# Reading a nanobody interface with a DUF1330 domain-containing protein

The surface this nanobody covers is a mostly helical patch, bordered by a strand, on a DUF1330 domain-containing protein from Cytophagales. Every structure here is predicted, and every verdict on binding is calculated from those models rather than measured.

Target sequence: MPPTQVYYTLLVYIREGQESIYQDYENKVLPLLPKYKGKLELRLKNSITSPNHPDEIHVVSFPTIADFEAYRNDPKRLSLARLFEASVAKAVLIQGIKVDSESSG

Starting nanobody: QVQLVESGGGLVQAGGSLRLSCAASGITSSIYLMGWYRQAPGKERELVAGIRSSDGKTYYADSVKGRFTISRDNAKNTVYLQMNSLKPEDTAVYYCAALLDPDTFKFYWGQGTQVTVSS

Co-folded model of the target and the binder:
């Protein structure tokens, strides 16, 4: 059995008119994931406009919480803070584990 | 009211040393990381060094590793940046920063202190 990974879901609410700055941030931060054994599992853009829903949803995984914490504190990532501040009105980060629907059978 | 007060900047010859200080006051929330960013004219503000409040773990930009040391005095809620072997490319305005949430980038910033390294 492969070891249990940790999953992080980021719900992103983008400031009006700031999509291109947010994409610039993402293009620079996401390539840092492999350095810490991180993997982009899903990147979803909301296809239906709703004030109660995030504009983008990202799911990333890491082998351990410590790997995520190293990514979180990467100096290049921390240097990109200005792009995030300029483009993101609100974000919610949720830690979880993957639930295998076959295991309950 | 949150205040971050920097001191210790100035003019120094290449190869020299400076020590920056930042005293934080008025912060009622837990600080995740305190640190130093720098910005040279026409360039983006970049992380120089940080120290995590929970355990004192330190983080450095590659360009300063081995030359700069961040430390803290928890009794005074103060962080220090010892800058050794300074180079002209270290010339910048240095900003103290208090990072409250690393996932959403909630910061308080100081006003900045100029560091100029002459050849």
């Amino acid at each position: 059995m492969p070891p249990t990974q940790v999953y992080y879901t980021l719900l992103v609410y983008i400031r009006e008119g700031q999509e291109s700055i947010y994409q610039d941030y993402e293009n620079k931060v996401l390539p840092l994931l492999p350095k810490y054994k991180g993997k982009l599992e899903l990147r979803l853009k909301n296809s239906i406009t709703s004030p109660n829903h995030p504009d983008e949803i990202h799911v990333v995984s890491f082998p351990t919480i410590a790997d995520f914490e190293a990514y979180r504190n990467d100096p290049k990532r921390l240097s990109l803070a200005r792009l995030f501040e300029a483009s993101v009105a609100k974000a919610v980060l949720i830690q979880g584990i993957k639930v295998d629907s076959e295991s309950s059978g | 009211q949150v205040q971050l007060v920097e001191s210790g900047g100035g003019l120094v010859q290449a190869g020299g040393s400076l020590r920056l200080s930042c005293a934080a006051s008025g912060i009622t929330s837990s600080i995740y990381l305190m640190g130093w960013y720098r910005q040279a004219p026409g360039k983006e503000r970049e992380l120089v060094a940080g120290i995590r409040s929970s355990d004192g773990k330190t983080y450095y930009a590659d360009s300063v590793k081995g030359r700069f040391t961040i430390s803290r005095d928890n009794a005074k809620n103060t962080v220090y940046l010892q800058m050794n072997s300074l180079k002209p490319e270290d010339t910048a305005v240095y900003y103290c920063a208090a990072l409250l949430d690393p996932d959403t980038f909630k910061f308080y910033w100081g006003q900045g202190t100029q560091v100029t390294v002459s050849s």

Residues are numbered sequentially along each chain, with no antibody scheme applied. Each mutation is made in the best nanobody so far, called the working design, and judged against it.

## 1. P to D at position 102

The binder's P102, in CDR3, rests against target R72, and its backbone hydrogen-bonds to target R77. What does changing it to D do?

Prediction: The mutation is computed to be strongly unfavorable. No reliable pose emerges. Although an acid might seem to suit two arginines, the rigid proline ring may be needed to shape the loop.

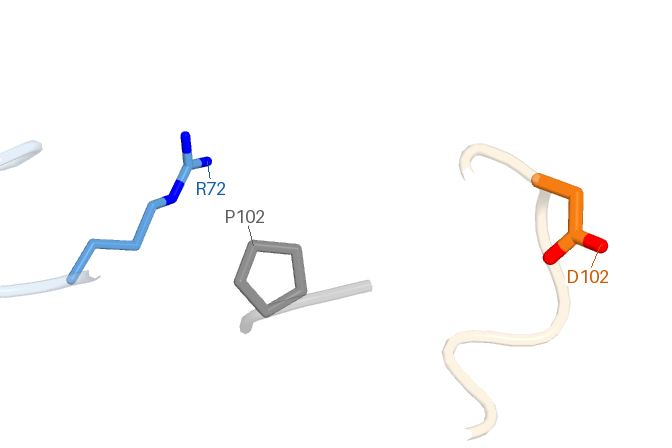
P (gray) to D (orange) at position 102, overlaid on the earlier pose, with target R72 (blue). Here and below, any dashes link polar atoms that lie close in one sampled model; the text counts only contacts that most of the models share.

## 2. R to Y at position 52

In CDR2, R52 forms a salt bridge with target E69. How does Y fare there?

Prediction: This design is predicted to bind more weakly. Y52 lies against target N73 and makes no salt bridge. Binder Y59 loses its hydrogen bond to N73 and gains contact with target P75, suggesting that the new ring disturbs its neighbor.

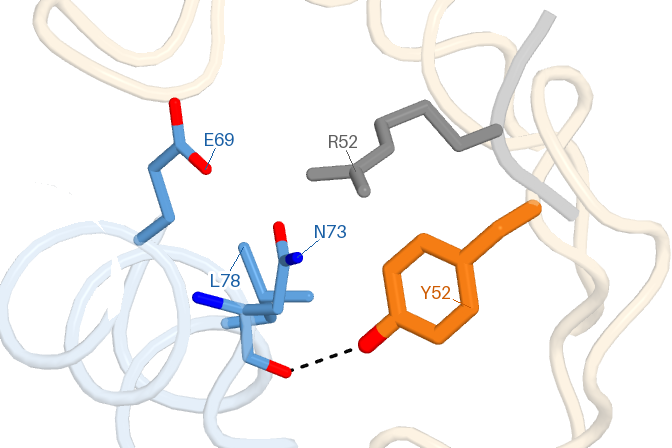
R to Y at position 52, with target E69, N73 and L78.

## 3. L to M at position 33

L33, in CDR1, only grazes target N73 and L78. What follows when it becomes M?

Prediction: The design is predicted to bind more tightly and becomes the working design. M33 settles against target L78, probably because a flexible, unbranched side chain reaches that nonpolar surface more easily.

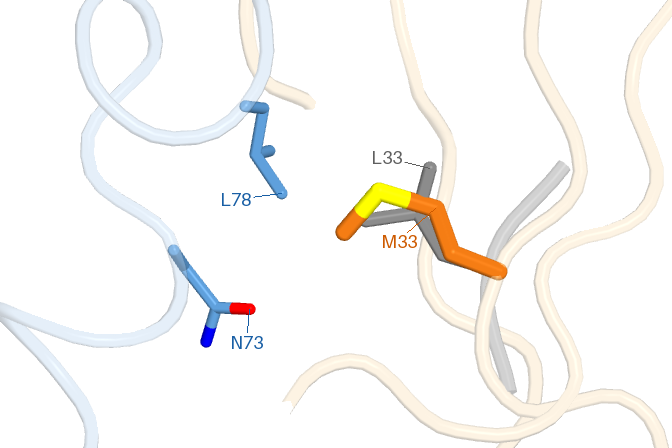
L to M at position 33, with target N73 and L78.

## 4. F to L at position 107

The CDR3 residue F107 leans on target A81. What is the effect of L?

Prediction: Computed to be favorable, this mutation joins M33 in the working design. L107 only brushes target A81 and E85, but binder W109 now meets target R82, and the backbone of binder D103 hydrogen-bonds to target R77. Removing the ring may let these neighbors sit closer.

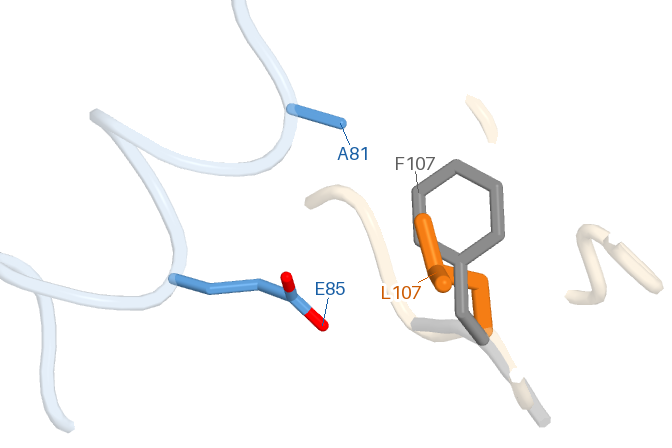
F to L at position 107, with target A81 and E85.

## 5. F to M at position 105

F105, also in CDR3, nestles among target Y25, R77, L78, A81 and F84. How does M compare?

Prediction: With M, the nanobody is predicted to bind more weakly. M105 keeps all those partners except Y25, and binder D103 loses its backbone bond to target R77. A flexible chain probably fills this largely hydrophobic pocket less fully than a flat ring.

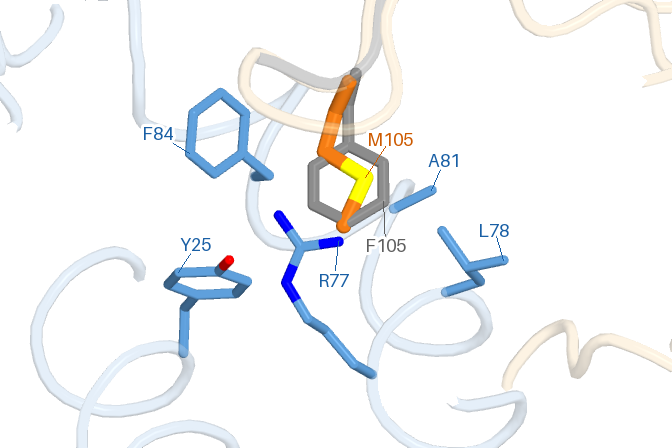
F to M at position 105, with target Y25, R77, L78, A81 and F84.

## 6. L to V at position 99

In CDR3, L99 makes only glancing contact with target L78. What happens with V?

Prediction: The mutation is computed to be highly unfavorable. The nanobody can no longer be placed with confidence. So light a contact cannot explain this, though valine's branching next to the backbone might alter the loop's shape.

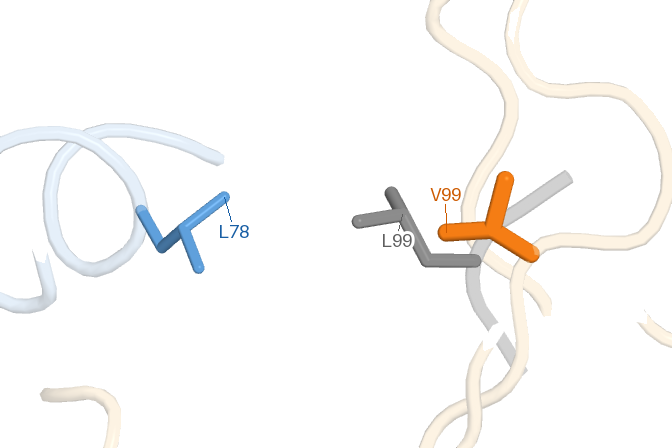
L to V at position 99, overlaid on the earlier pose, with target L78.

## 7. F to A at position 105

The ring of binder F105 contacts target Y25, R77, L78, A81 and F84. What if A takes its place?

Prediction: This design is predicted to bind far more weakly. It has no dependable pose, presumably because a methyl group leaves most of the pocket empty.

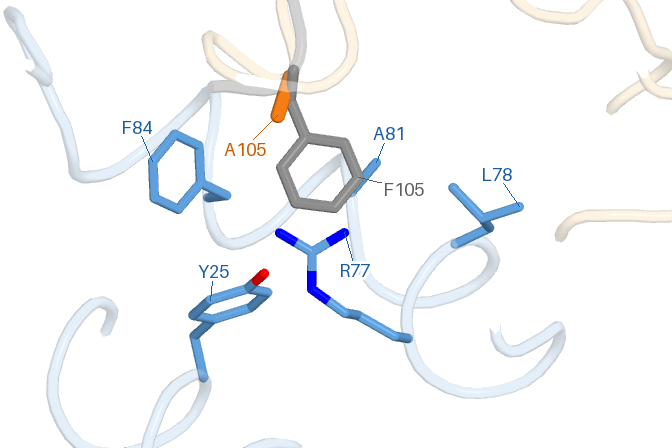
F to A at position 105, with target Y25, R77, L78, A81 and F84.

## 8. T to D at position 104

T104, in CDR3, sits against A91 on the target's strand. How does D perform?

Prediction: The change is computed to be unfavorable. D104 keeps that contact and hydrogen-bonds to the A91 backbone, while binder M33 meets target N73 and binder R52 pairs with target E69. These gains may be outweighed by the loss of binder D103's backbone bond to target R77, or by repulsion between adjacent acids.

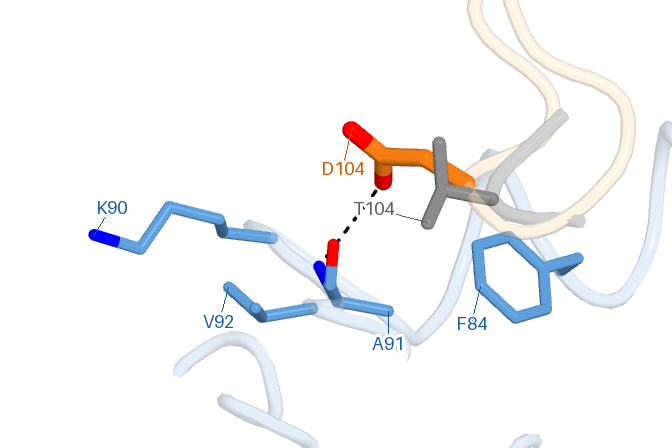
T to D at position 104, with target F84, K90, A91 and V92.

## 9. M to N at position 33

In the current working design, M33 touches target N73 and L78 only lightly. What does N do here?

Prediction: The nanobody is predicted to bind much more weakly. No trustworthy pose is found. Unlike L or M, a polar amide probably suits neither target L78 nor the binder's own local packing.

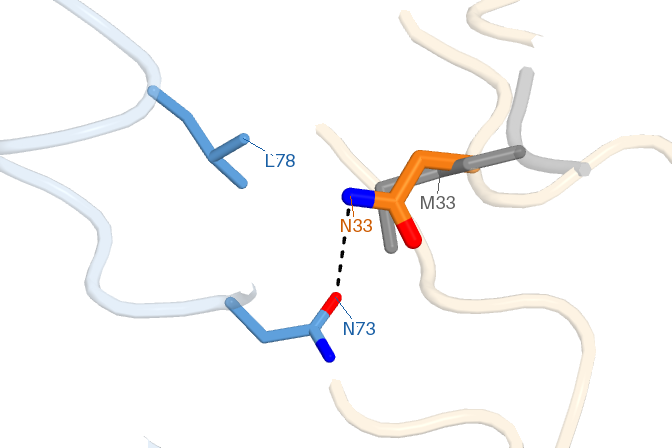
M to N at position 33, with target N73 and L78.

## 10. Y to L at position 59

Y59, in CDR2, lies against target N73 and hydrogen-bonds to it. What comes of substituting L?

Prediction: Computed binding is about the same, and the working design keeps Y59. L59 contacts target N73 and L78 without the hydrogen bond. Binder Y32 no longer packs against N73, and binder D103 loses its backbone bond to target R77. The added nonpolar contact may offset these losses.

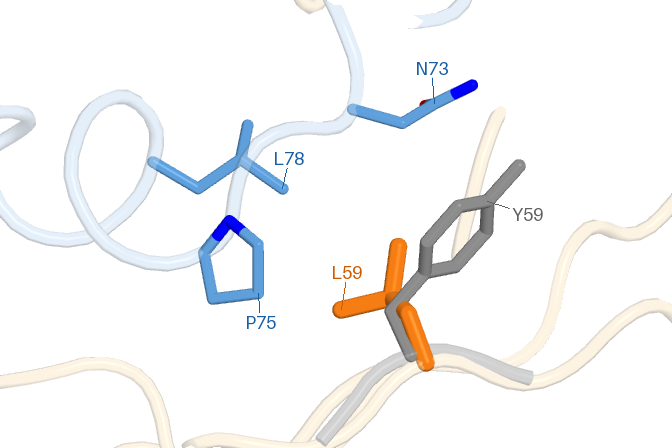
Y to L at position 59, with target N73, P75 and L78.

## 11. R to S at position 52

Binder R52 now merely skims target N73, without its earlier salt bridge. How does the design respond to S?

Prediction: The mutation is computed to be roughly neutral and is not kept. S52 has no consistent target partner. Binder Y32 and M33 gain contacts with target R72 and L78 respectively, while binder D103's backbone bond to target R77 disappears. The long, charged side chain appears dispensable in this design.

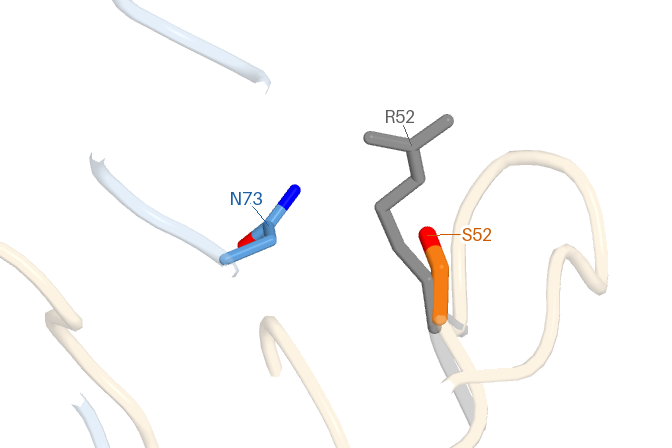
R to S at position 52, with target N73.

## 12. F to L at position 105

Target Y25, R77, L78, A81 and F84 surround binder F105. What is the result of changing it to L?

Prediction: Leucine is computed to be very unfavorable. The model settles on no convincing pose. Hydrophobicity alone seems insufficient, and this short, branched chain may follow the pocket less well than either F or M.

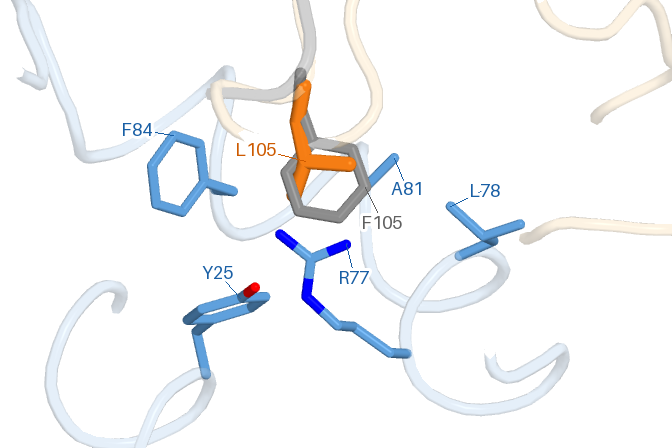
F to L at position 105, with target Y25, R77, L78, A81 and F84.

## 13. R to Y at position 52

With M33 and L107 in the binder, R52 has just a faint contact with target N73. What does Y do in this setting?

Prediction: Once again, the design is predicted to bind more weakly. Y52 meets target N73 and binder Y59 meets target P75, but binder Y32, Y37 and L47 lose their packing against target N73, L78 and P75 respectively. Since S is tolerated, ring bulk is a likelier cause than lost charge.

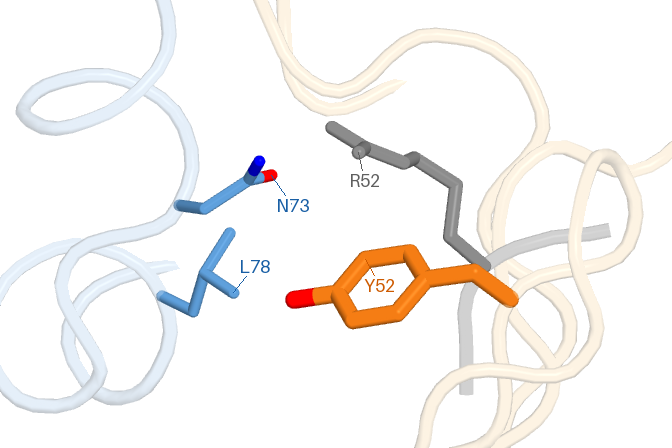
R to Y at position 52, with target N73 and L78.

## 14. F to G at position 105

Binder F105 occupies the pocket formed by target Y25, R77, L78, A81 and F84. How does G fare?

Prediction: With glycine, the nanobody is predicted to bind far more weakly. Its placement becomes uncertain, probably because nothing fills the pocket and the loop is more flexible.

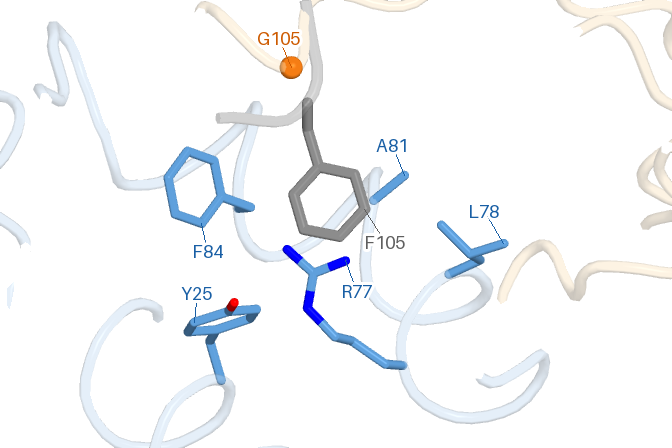
F to G at position 105, overlaid on the earlier pose, with target Y25, R77, L78, A81 and F84.

## 15. L to I at position 99

Binder L99 scarcely reaches target L78. What happens when its isomer, I, replaces it?

Prediction: The swap is computed to be strongly unfavorable. I99 still grazes L78, and binder L47 gains packing against target S79, so the contacts offer no explanation. Both I and V branch next to the backbone, which may distort the base of CDR3.

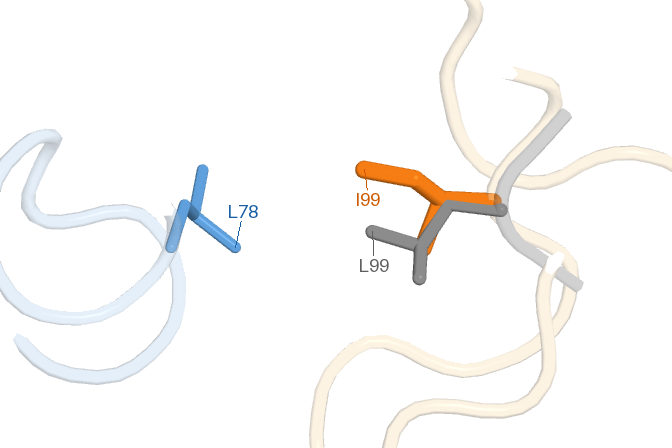
L to I at position 99, with target L78.

## 16. D to I at position 103

D103, in CDR3, makes a salt bridge with target R72, a backbone hydrogen bond to target R77 and contact with target L93. What is the effect of I?

Prediction: This design is predicted to bind more weakly. I103 lies against target F68, R72 and L93, and binder Y32 gains packing and a hydrogen bond with R72. These additions apparently fail to repay the lost salt bridge and backbone bond.

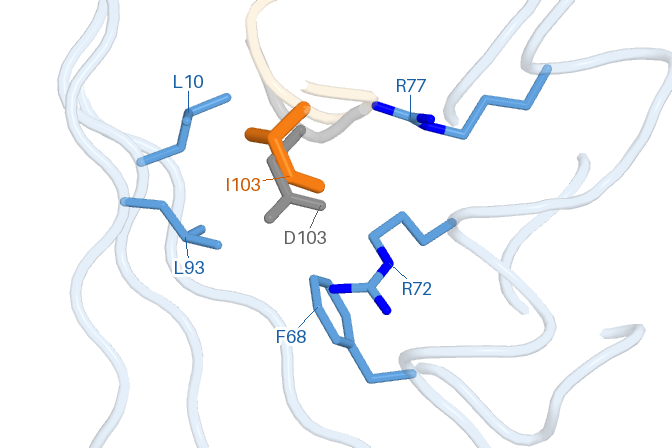
D to I at position 103, with target L10, F68, R72, R77 and L93.

## 17. F to W at position 105

Binder F105 touches target Y25, R77, L78, A81 and F84. How does W compare?

Prediction: Tryptophan is computed to be highly unfavorable. W105 keeps every partner but Y25, binder D103 loses its backbone bond to target R77, and binder M33 gains contact with target N73. The losses match those with M105, so the greater penalty may reflect a rigid ring too large to seat properly.

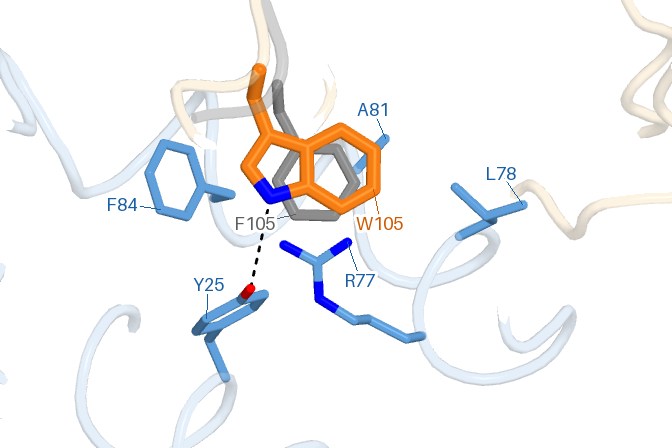
F to W at position 105, with target Y25, R77, L78, A81 and F84.

## What this target wants from a binder

The best design carries L to M at position 33 and F to L at position 107. It is predicted to bind far more tightly than the starting nanobody, with a confidently modelled interface.

Final nanobody: QVQLVESGGGLVQAGGSLRLSCAASGITSSIYMMGWYRQAPGKERELVAGIRSSDGKTYYADSVKGRFTISRDNAKNTVYLQMNSLKPEDTAVYYCAALLDPDTFKLYWGQGTQVTVSS

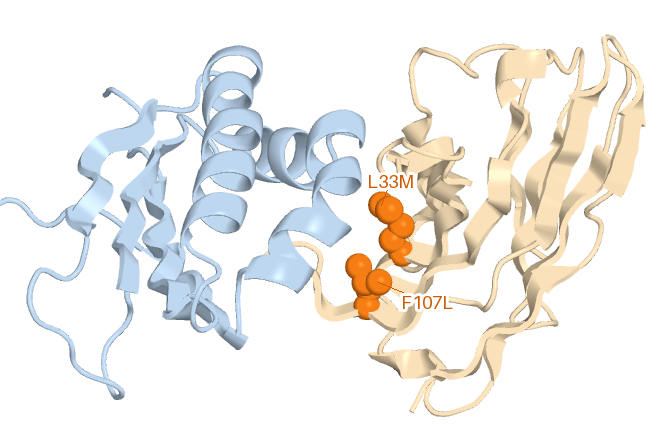
The final complex, with the target pale blue, the binder pale orange and the mutated side chains, M33 and L107, as orange spheres.

The predictions favor a CDR3 that places F105 among target Y25, R77, L78, A81 and F84, where every replacement tried, smaller or larger, does worse. They also favor a rigid P102, an acidic D103 facing target R72, and T rather than D at position 104. L is preferred to F at position 107, and to V or I at position 99, despite little direct contact at either site.

Outside CDR3, the binder's Y32 and Y59 hydrogen-bond to target N73, although L serves about as well at position 59. Framework Y37 and L47 cover target L78, framework W109 meets target R82 and E85, and framework E44 pairs with target K28, though no mutation tests these framework residues. Position 33 does best with a flexible, nonpolar M, and position 52 accepts R or S.

The models argue against a polar amide at binder position 33, a bulky ring at 52, branching next to the backbone at 99, extra acids at 102 or 104, and trading the salt bridge at 103 for hydrophobic contact.